Interviewer: A protein surface mixes oily side chains, charges and exposed backbone, and an antibody must suit them all at once. How do we do that for the HTH araC/xylS-type domain-containing protein from an Aerophobetes bacterium?

The target sequence: MRQRYPIQMQVVEKDSGNIVFKASLPVESIFNSSSKFDELLAYVERKYTQTIRECKELLKRSTFQKRANSKVYWIIGDSILKFMRSLEDTPFYLRNQCAFFARDLGLSQTSIWKIIRFRKKFPKKDLIDPTIPWSLYREGRVELSR

The starting antibody Fv: VH: QVQLQESGPGLVKPSETLSLTCTVSGGSGSSSNRYAGWIRQPPGKGLEWIGSIFRLGLPVYNPSLKSRVTISVDTSKNQFSLKMNSMTAADTAVYYCARAGRLEDDDDLQGAKGAFDYWGQGTLVTVSS VL: QSALTQPPSVSGAPGQRVAISCTGSSAFNLADNVIHWYQQLPRTAPKLLIYGDNNRPSGVPDRFSGSQSGTSASLVITGLQPEDEADYFCQSLDPSVYLYVFGTGTKVTVL

Here is the predicted structure of the unmutated complex.
Amino acid sequence: MRQRYPIQMQVVEKDSGNIVFKASLPVESIFNSSSKFDELLAYVERKYTQTIRECKELLKRSTFQKRANSKVYWIIGDSILKFMRSLEDTPFYLRNQCAFFARDLGLSQTSIWKIIRFRKKFPKKDLIDPTIPWSLYREGRVELSR
Amino acid sequence: QVQLQESGPGLVKPSETLSLTCTVSGGSGSSSNRYAGWIRQPPGKGLEWIGSIFRLGLPVYNPSLKSRVTISVDTSKNQFSLKMNSMTAADTAVYYCARAGRLEDDDDLQGAKGAFDYWGQGTLVTVSS
Amino acid sequence: QSALTQPPSVSGAPGQRVAISCTGSSAFNLADNVIHWYQQLPRTAPKLLIYGDNNRPSGVPDRFSGSQSGTSASLVITGLQPEDEADYFCQSLDPSVYLYVFGTGTKVTVL
Repeated sequence: MRQRYPIQMQVVEKDSGNIVFKASLPVESIFNSSSKFDELLAYVERKYTQTIRECKELLKRSTFQKRANSKVYWIIGDSILKFMRSLEDTPFYLRNQCAFFARDLGLSQTSIWKIIRFRKKFPKKDLIDPTIPWSLYREGRVELSR
Repeated sequence: QVQLQESGPGLVKPSETLSLTCTVSGGSGSSSNRYAGWIRQPPGKGLEWIGSIFRLGLPVYNPSLKSRVTISVDTSKNQFSLKMNSMTAADTAVYYCARAGRLEDDDDLQGAKGAFDYWGQGTLVTVSS
Repeated sequence: QSALTQPPSVSGAPGQRVAISCTGSSAFNLADNVIHWYQQLPRTAPKLLIYGDNNRPSGVPDRFSGSQSGTSASLVITGLQPEDEADYFCQSLDPSVYLYVFGTGTKVTVL
């Protein structure tokens, strides 16, 4: 199990003071421009907030249907991966990404990790069999047949 | 087939400013450039990271060099550049530009961060009086 | 300025196994960081060999592998070939000061 020692920083929602994103980020002193640093922080906060909003809507839809649709969890995993990949275009080094998503989506860190693992294992949504329960996909019991 | 090519003077006088440009070509079939950087290697010695610039933002510099280094990007020309002030004989080295595209198959979402998968051929810069 | 120490040289006969260590200082614990490895053939630029501890980019033979244990990482070359004679560098990011650190380098000689 690998650990990282990033510089500690919190992204705080400006108007409410609520912590909306908690990560270890480079300190401002490493950068030559504090205004560009602030712009990039705001960008990351907006992307994270939008990802959370989208995933919450998908989770609400899944709960309403009474049977978890594994394709919905595939889309959730895809959204999380897209956020993390957009972040790789920045100097920000984030630790414990699963913890932030778990807190904000109301899931366990293990559940978030399993959703991501599932999305990586099945690179196309069309490979998901809707008759197979999410629990089997979640636990890695389904193999890629094609 | 991304290709990187350094260009600039091979000889710099002490106290003068080094200016190098890296031109990126062949990228139409490649992943988006995620970040780019400059690394140097004194003859017969190891590699030293100078600094990087990310697609969405800020340059980040080696703390020991930060006071005299500037990295910039010209996206219209697919170029990024290095300026290093106050050159001394200790700065004689081969200067490489390098970049990273997207690297897959990592158990950690950020496990490829910091790696450079494409390098230029390098250009020797000699600082001589 | 390198917090990553490698042996200056390692040698082996063709077909043998060699290992190159990369050891962090007490202030820079490798167990907490991802390690990348580069091969530098004579008079050429470095080439990414291993990233993210043990991932091979396309085109890198499977006789190259990485491992990590505690404060040390290793690059392992099995079935040593004459073309593996090169310098090898580990690399990691020190997030506390945002410094990309290269190891001191190891020359591999094929006997």

Designer: By changing side chains and comparing each design with the running best, initially the start, which has no reliable pose. All structures and effects here are computed, not measured. Numbering is sequential along each chain. Antibody residues are labelled heavy or light, and unlabelled residues are the target's.

Interviewer: What is your verdict on heavy L56K/L58F with light G52R: help, hindrance or neither?

Designer: Neither, by prediction. In CDR-H2, heavy K56 lies against Y43, D89 and T90, while heavy F58 meets K36, E39, L40, T90 and P91. Light R52 finds no lasting partner. These contacts don't explain the lack of gain, and we keep the start.

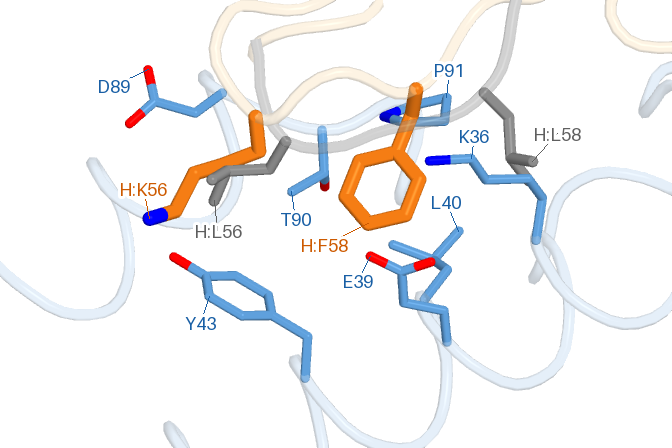
Heavy L58F/L56K with target K36, E39, L40, Y43, D89, T90 and P91, showing old side chains in gray, new ones in orange and target residues in blue. The close-ups each come from a single predicted structure, whose polar contacts are dashed; the discussion ignores those that don't recur across predictions.

Interviewer: Rate heavy Y35R/L109Y: helps, hurts or neutral?

Designer: Hurts, in the model. CDR-H1 gains a charge and CDR-H3 a ring, but neither version settles into a dependable pose, so contacts offer no explanation.

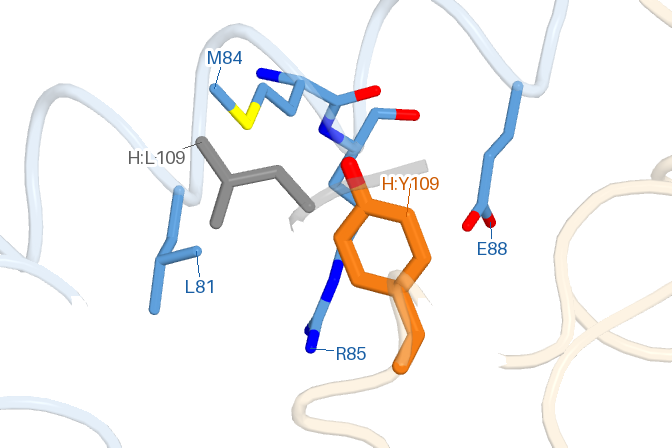
Heavy L109Y with target L81, M84, R85 and E88, the old binder laid onto the new pose.

Interviewer: Is heavy L56F with light V34F/P95Y likely to hurt the interaction?

Designer: No, it is predicted to help greatly, and becomes the running best. A defined pose emerges, with heavy F56 against E39, L40 and Y43. Light F34 in CDR-L1 meets R2, Y5 and Y93, and light Y95 in CDR-L3 meets Y5 and P6. Broad rings plausibly suit these aromatic and aliphatic surfaces, though the three changes share the credit.

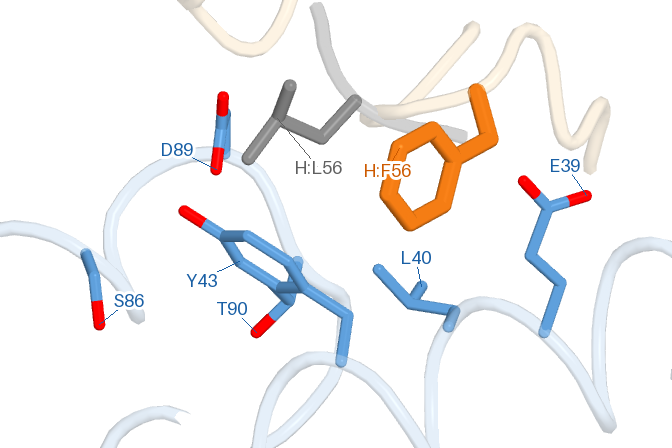
Heavy L56F with target E39, L40, Y43, S86, D89 and T90.

Interviewer: Is binding lower or higher after light N33W/Y95W/V97I?

Designer: Higher, as computed, so all three carry forward. Light position 33, previously unengaged, now rests on Y93, perhaps benefiting from ring-to-ring contact. Light W95 gives up the tyrosine's hold on Y5 and P6, and light I97 only grazes I30, as valine did.

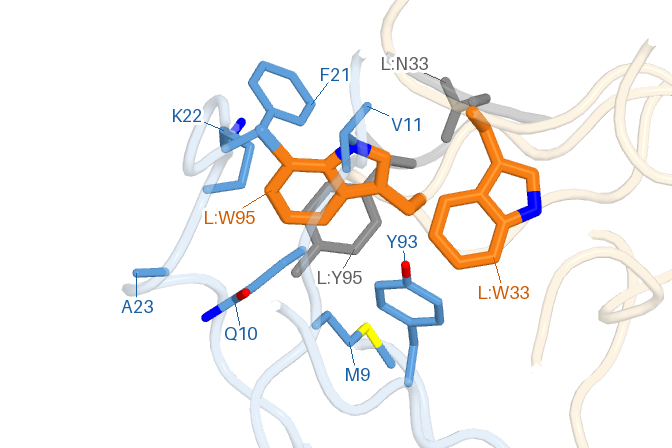
Light Y95W/N33W with target M9, Q10, V11, F21, K22, A23 and Y93, the old binder laid onto the new pose.

Interviewer: In which direction does heavy L58A with light G52Y/W95I push binding?

Designer: Sharply downward in the prediction, and the pose becomes uncertain. Heavy L58 sits among F31, K36, F37 and P91, a largely oily patch that alanine is probably too short to fill. Neither light position had a stable contact, but their changes may contribute.

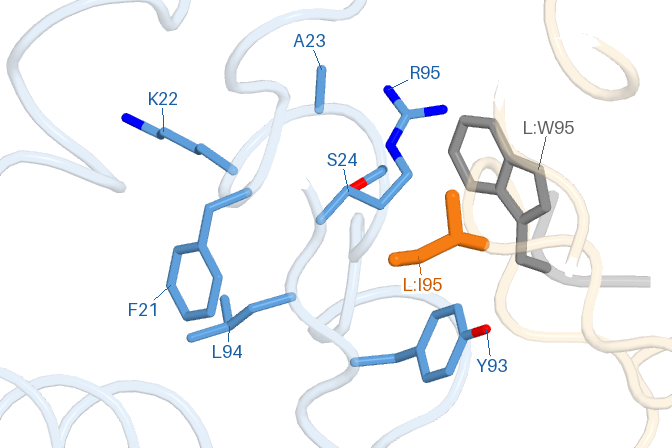
Light W95I with target F21, K22, A23, S24, Y93, L94 and R95.

Interviewer: Could heavy F54L/L109Y with light D53Q weaken the interaction?

Designer: Yes, it likely does. Heavy F54 covers D89, T90 and P91, whereas leucine reaches only P91. Heavy Y109 trades I116 for R85, to which it hydrogen-bonds, and light position 53 stays unengaged. The pose moves, giving heavy E104 a salt bridge to R85 but costing heavy R55 a backbone hydrogen bond to D89. The new polar contacts apparently don't repay the losses.

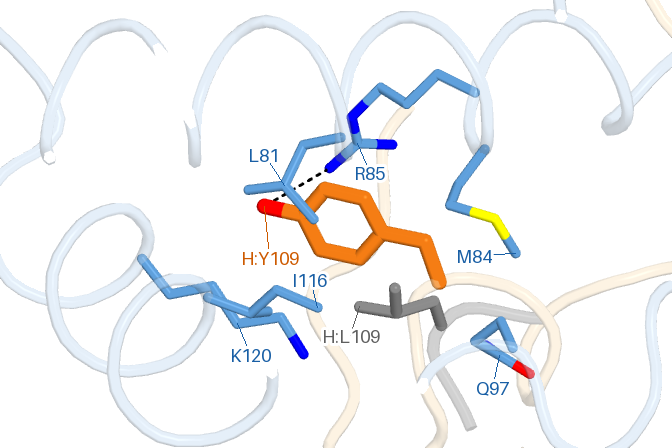
Heavy L109Y with target L81, M84, R85, Q97, I116 and K120.

Interviewer: Your verdict on heavy L58I with light W33N?

Designer: A predicted hindrance. Heavy I58 picks up L40 but loses F37 and P91, suggesting that branching matters. Light N33 leaves Y93 and merely brushes R4. As the pose shifts, heavy R55 gains a hydrogen bond to Y43, but it and heavy Y35 lose backbone bonds to D89.

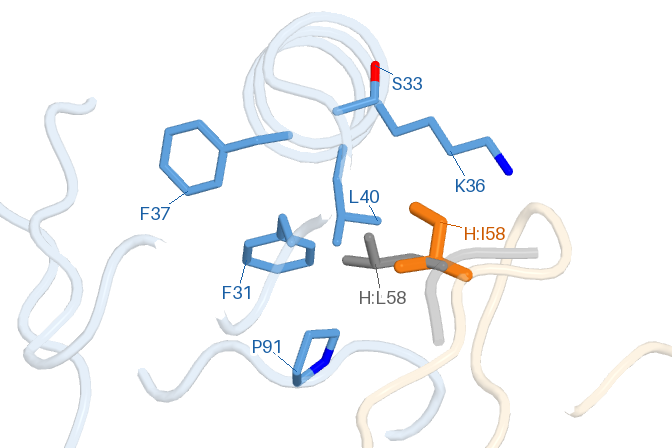
Heavy L58I with target F31, S33, K36, F37, L40 and P91.

Interviewer: How do you rate heavy G57T with light A31F/W95V?

Designer: It hurts badly in the model, leaving no trustworthy pose. Heavy G57 makes a backbone hydrogen bond to K36, and threonine may resist a loop shape that glycine allows. Neither light residue had a firm contact, but I can't separate the effects.

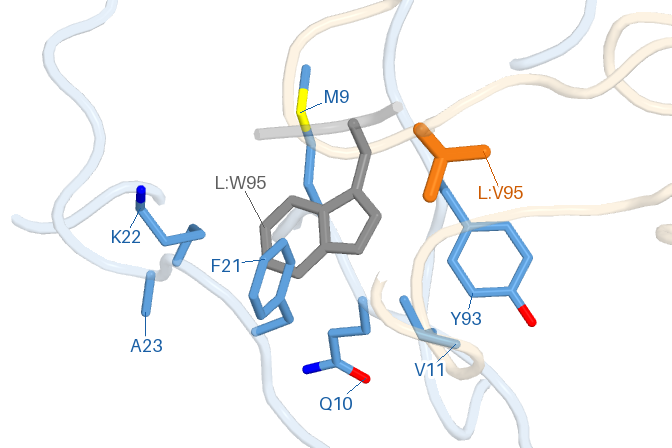
Light W95V with target M9, Q10, V11, F21, K22, A23 and Y93, the variant laid onto the earlier pose.

Interviewer: Is heavy N33F/F54E/F56S likely to hurt?

Designer: Yes, severely, by prediction, with no clear pose remaining. Heavy N33 only skimmed D89, but the other changes remove rings from D89, T90 and P91 and from E39, L40 and Y43. Serine covers little surface, and glutamate beside D89 probably adds repulsion.

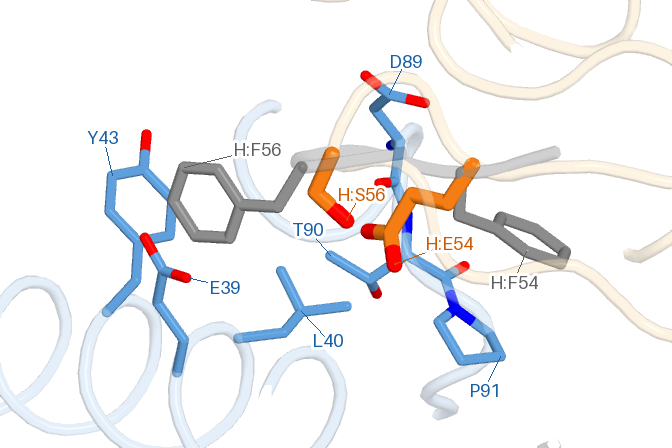
Heavy F56S/F54E with target E39, L40, Y43, D89, T90 and P91, the variant laid onto the earlier pose.

Interviewer: Lower or higher after heavy Y35N/G57F with light W95T?

Designer: Lower, as modelled. Heavy N35 swaps the tyrosine's backbone bond to D89 for a bond to the E88 backbone. Heavy F57 loses glycine's bond to K36, and light T95 only grazes P6. In the shifted pose heavy R34 forms a salt bridge with D89, while heavy R55 loses a backbone bond there. Again, replacing glycine may disturb the loop.

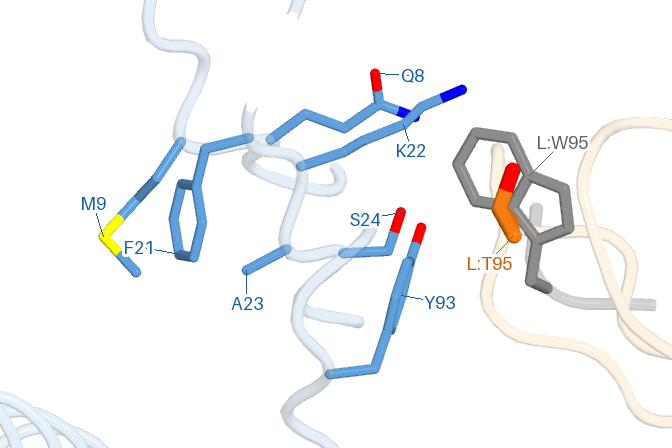
Light W95T with target Q8, M9, F21, K22, A23, S24 and Y93.

Interviewer: Which way does heavy D108N with light D53G/S96A push binding?

Designer: Nowhere; predicted binding stays about level, so we keep the running best. Heavy N108 drops the aspartate's hydrogen bonds to Y93 and Q97, and light W33 leaves Y93. A new salt bridge from light D32 to R95 may compensate. Light positions 53 and 96 have little or no contact either way.

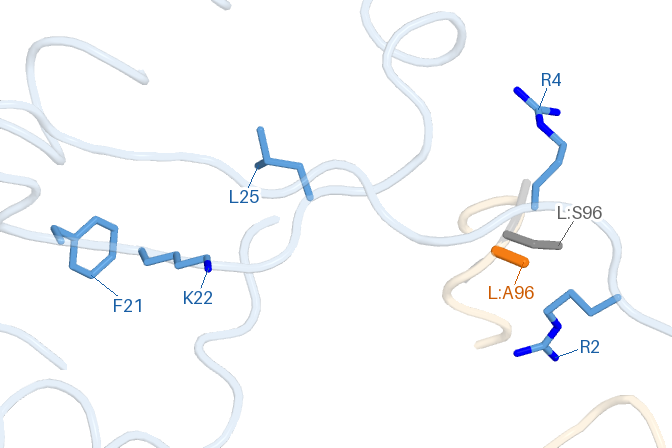
Light S96A with target R2, R4, F21, K22 and L25.

Interviewer: Could heavy P59T with light D53G weaken the interaction?

Designer: Unlikely; it is expected to strengthen it, and becomes the running best. Heavy P59 had no lasting contact, but threonine offers a backbone NH and a hydroxyl, both absent from proline, and hydrogen-bonds to N32 through backbone and side chain. Heavy V60 gains I30 and light Y98 gains F31, although heavy Y35, R55 and G57 each lose a backbone bond. Light G53 remains unengaged, so threonine is the likelier cause.

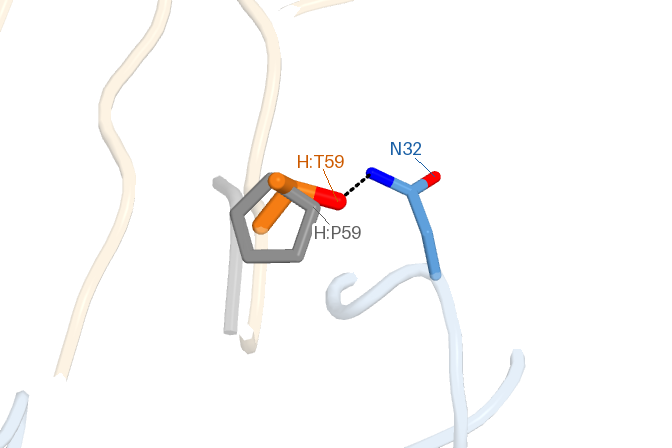
Heavy P59T with target N32.

Interviewer: Help or hindrance for heavy R55Y/L103Y/L109M?

Designer: A hindrance, as computed. Heavy Y55 keeps arginine's packing and backbone pairing but cannot form its salt bridge with D89. Heavy L103 lay along M84, R85 and E88, with a backbone bond to E88, and tyrosine loses all of that, perhaps through bulk. Heavy M109 keeps L81 and I116, exchanging K120 for M84 and Q97.

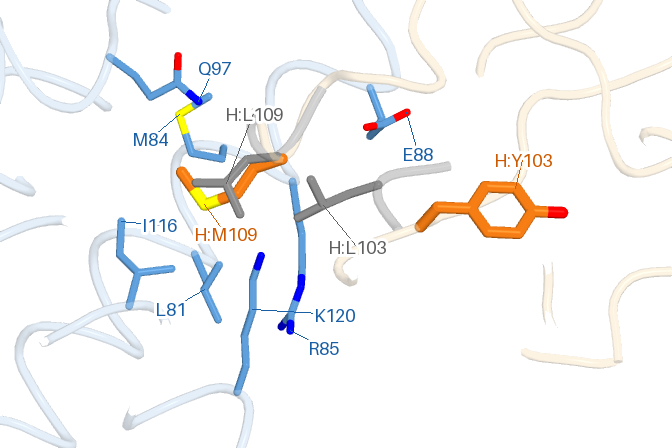
Heavy L109M/L103Y with target L81, M84, R85, E88, Q97, I116 and K120.

Interviewer: Rate heavy R102K with light Y98V.

Designer: It hurts predicted binding. Heavy K102 keeps the charge but loses arginine's contact with E88. Light Y98 touches I7, F31 and P91 and hydrogen-bonds to the P91 backbone. Valine meets P26, I30 and P91, but has no hydroxyl to offer. Light W95, by now touching P6, loses it too, and heavy K113 reaching Y93 seemingly can't compensate.

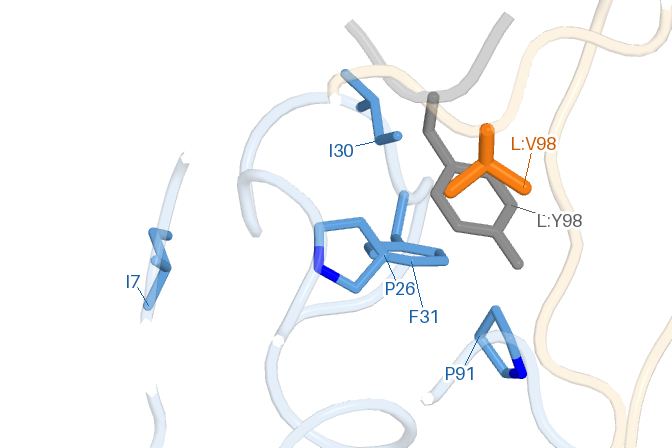
Light Y98V with target I7, P26, I30, F31 and P91.

Interviewer: Is heavy R55F/L58Y with light D32E likely to hurt?

Designer: Yes, the model says so. Heavy F55 loses L40 and the D89 salt bridge, while light E32 trades Y5 for a salt bridge with R95. Heavy Y58 keeps leucine's partners, adds L40 and bonds to the N32 backbone. But heavy T59 loses its bonds to N32, so the tyrosine may be displacing its neighbour.

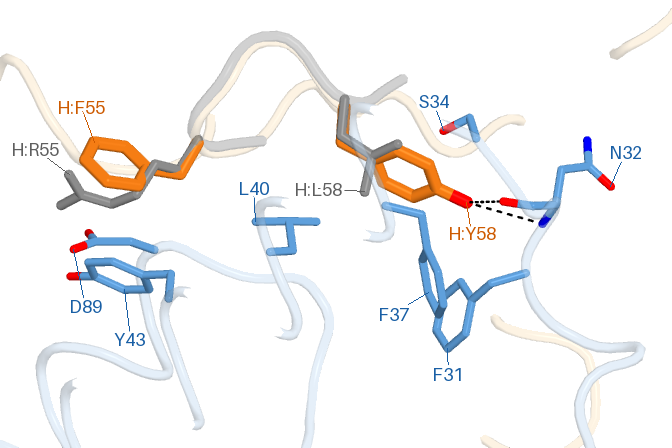
Heavy L58Y/R55F with target F31, N32, S34, F37, L40, Y43 and D89.

Interviewer: Is binding lower or higher after heavy R55K/L109I?

Designer: Essentially the same, by prediction, so neither change is kept. Heavy K55 retains the packing and backbone pairing without the D89 salt bridge, suggesting that the bridge is dispensable here. Heavy I109 moves from I116 and K120 toward R85 and E88. Heavy D106 and D108 lose backbone bonds, perhaps offset by new light-chain packing on L25 and P26.

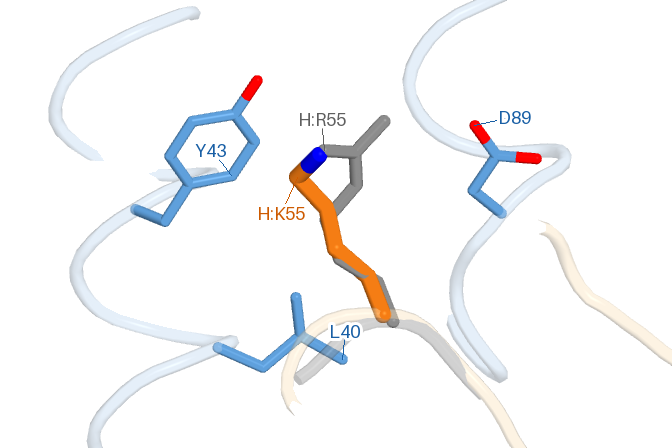
Heavy R55K with target L40, Y43 and D89.

Interviewer: Which design is best overall?

Designer: The one carrying heavy L56F/P59T and light N33W/V34F/D53G/P95W/V97I. It has a confident modelled interface and far better predicted binding than the start.

Its sequence: VH: QVQLQESGPGLVKPSETLSLTCTVSGGSGSSSNRYAGWIRQPPGKGLEWIGSIFRFGLTVYNPSLKSRVTISVDTSKNQFSLKMNSMTAADTAVYYCARAGRLEDDDDLQGAKGAFDYWGQGTLVTVSS VL: QSALTQPPSVSGAPGQRVAISCTGSSAFNLADWFIHWYQQLPRTAPKLLIYGGNNRPSGVPDRFSGSQSGTSASLVITGLQPEDEADYFCQSLDWSIYLYVFGTGTKVTVL

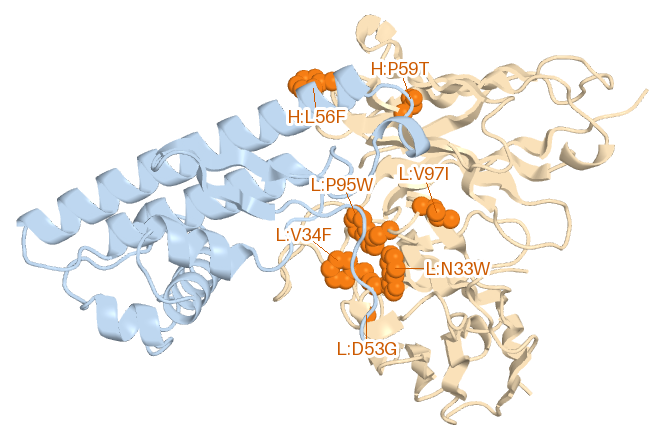
The whole final complex, with the target pale blue, the binder pale orange and side chains that differ from the start as orange spheres.

Interviewer: What does this target want from a binder?

Designer: The predictions favor a CDR-H2 combining oily coverage with hydrogen bonds. That means phenylalanine at heavy 54 over D89, T90 and P91, and at heavy 56 against E39, L40 and Y43. They favor arginine or lysine at heavy 55 beside D89, glycine at heavy 57, leucine at heavy 58 against F31 and F37, and threonine at heavy 59 for N32.

In CDR-H3, they favor heavy R102 by E88 and aliphatic side chains at heavy 103 and 109 along the helix bearing L81 and M84. Heavy Q110 and K113 add hydrogen bonds to target backbone, though neither is varied here. The light chain supplies rings, with light F34 on Y93, light W95 on Y5, P6 and Y93, and light Y98 bonding to P91.

Since the changes come in groups, each preference is an inference. Still, the predictions argue against shrinking the CDR-H2 hydrophobic residues, putting an acid beside D89, placing rings at heavy 55, 103 or 109, or gaining one polar contact at the cost of established packing and hydrogen bonds.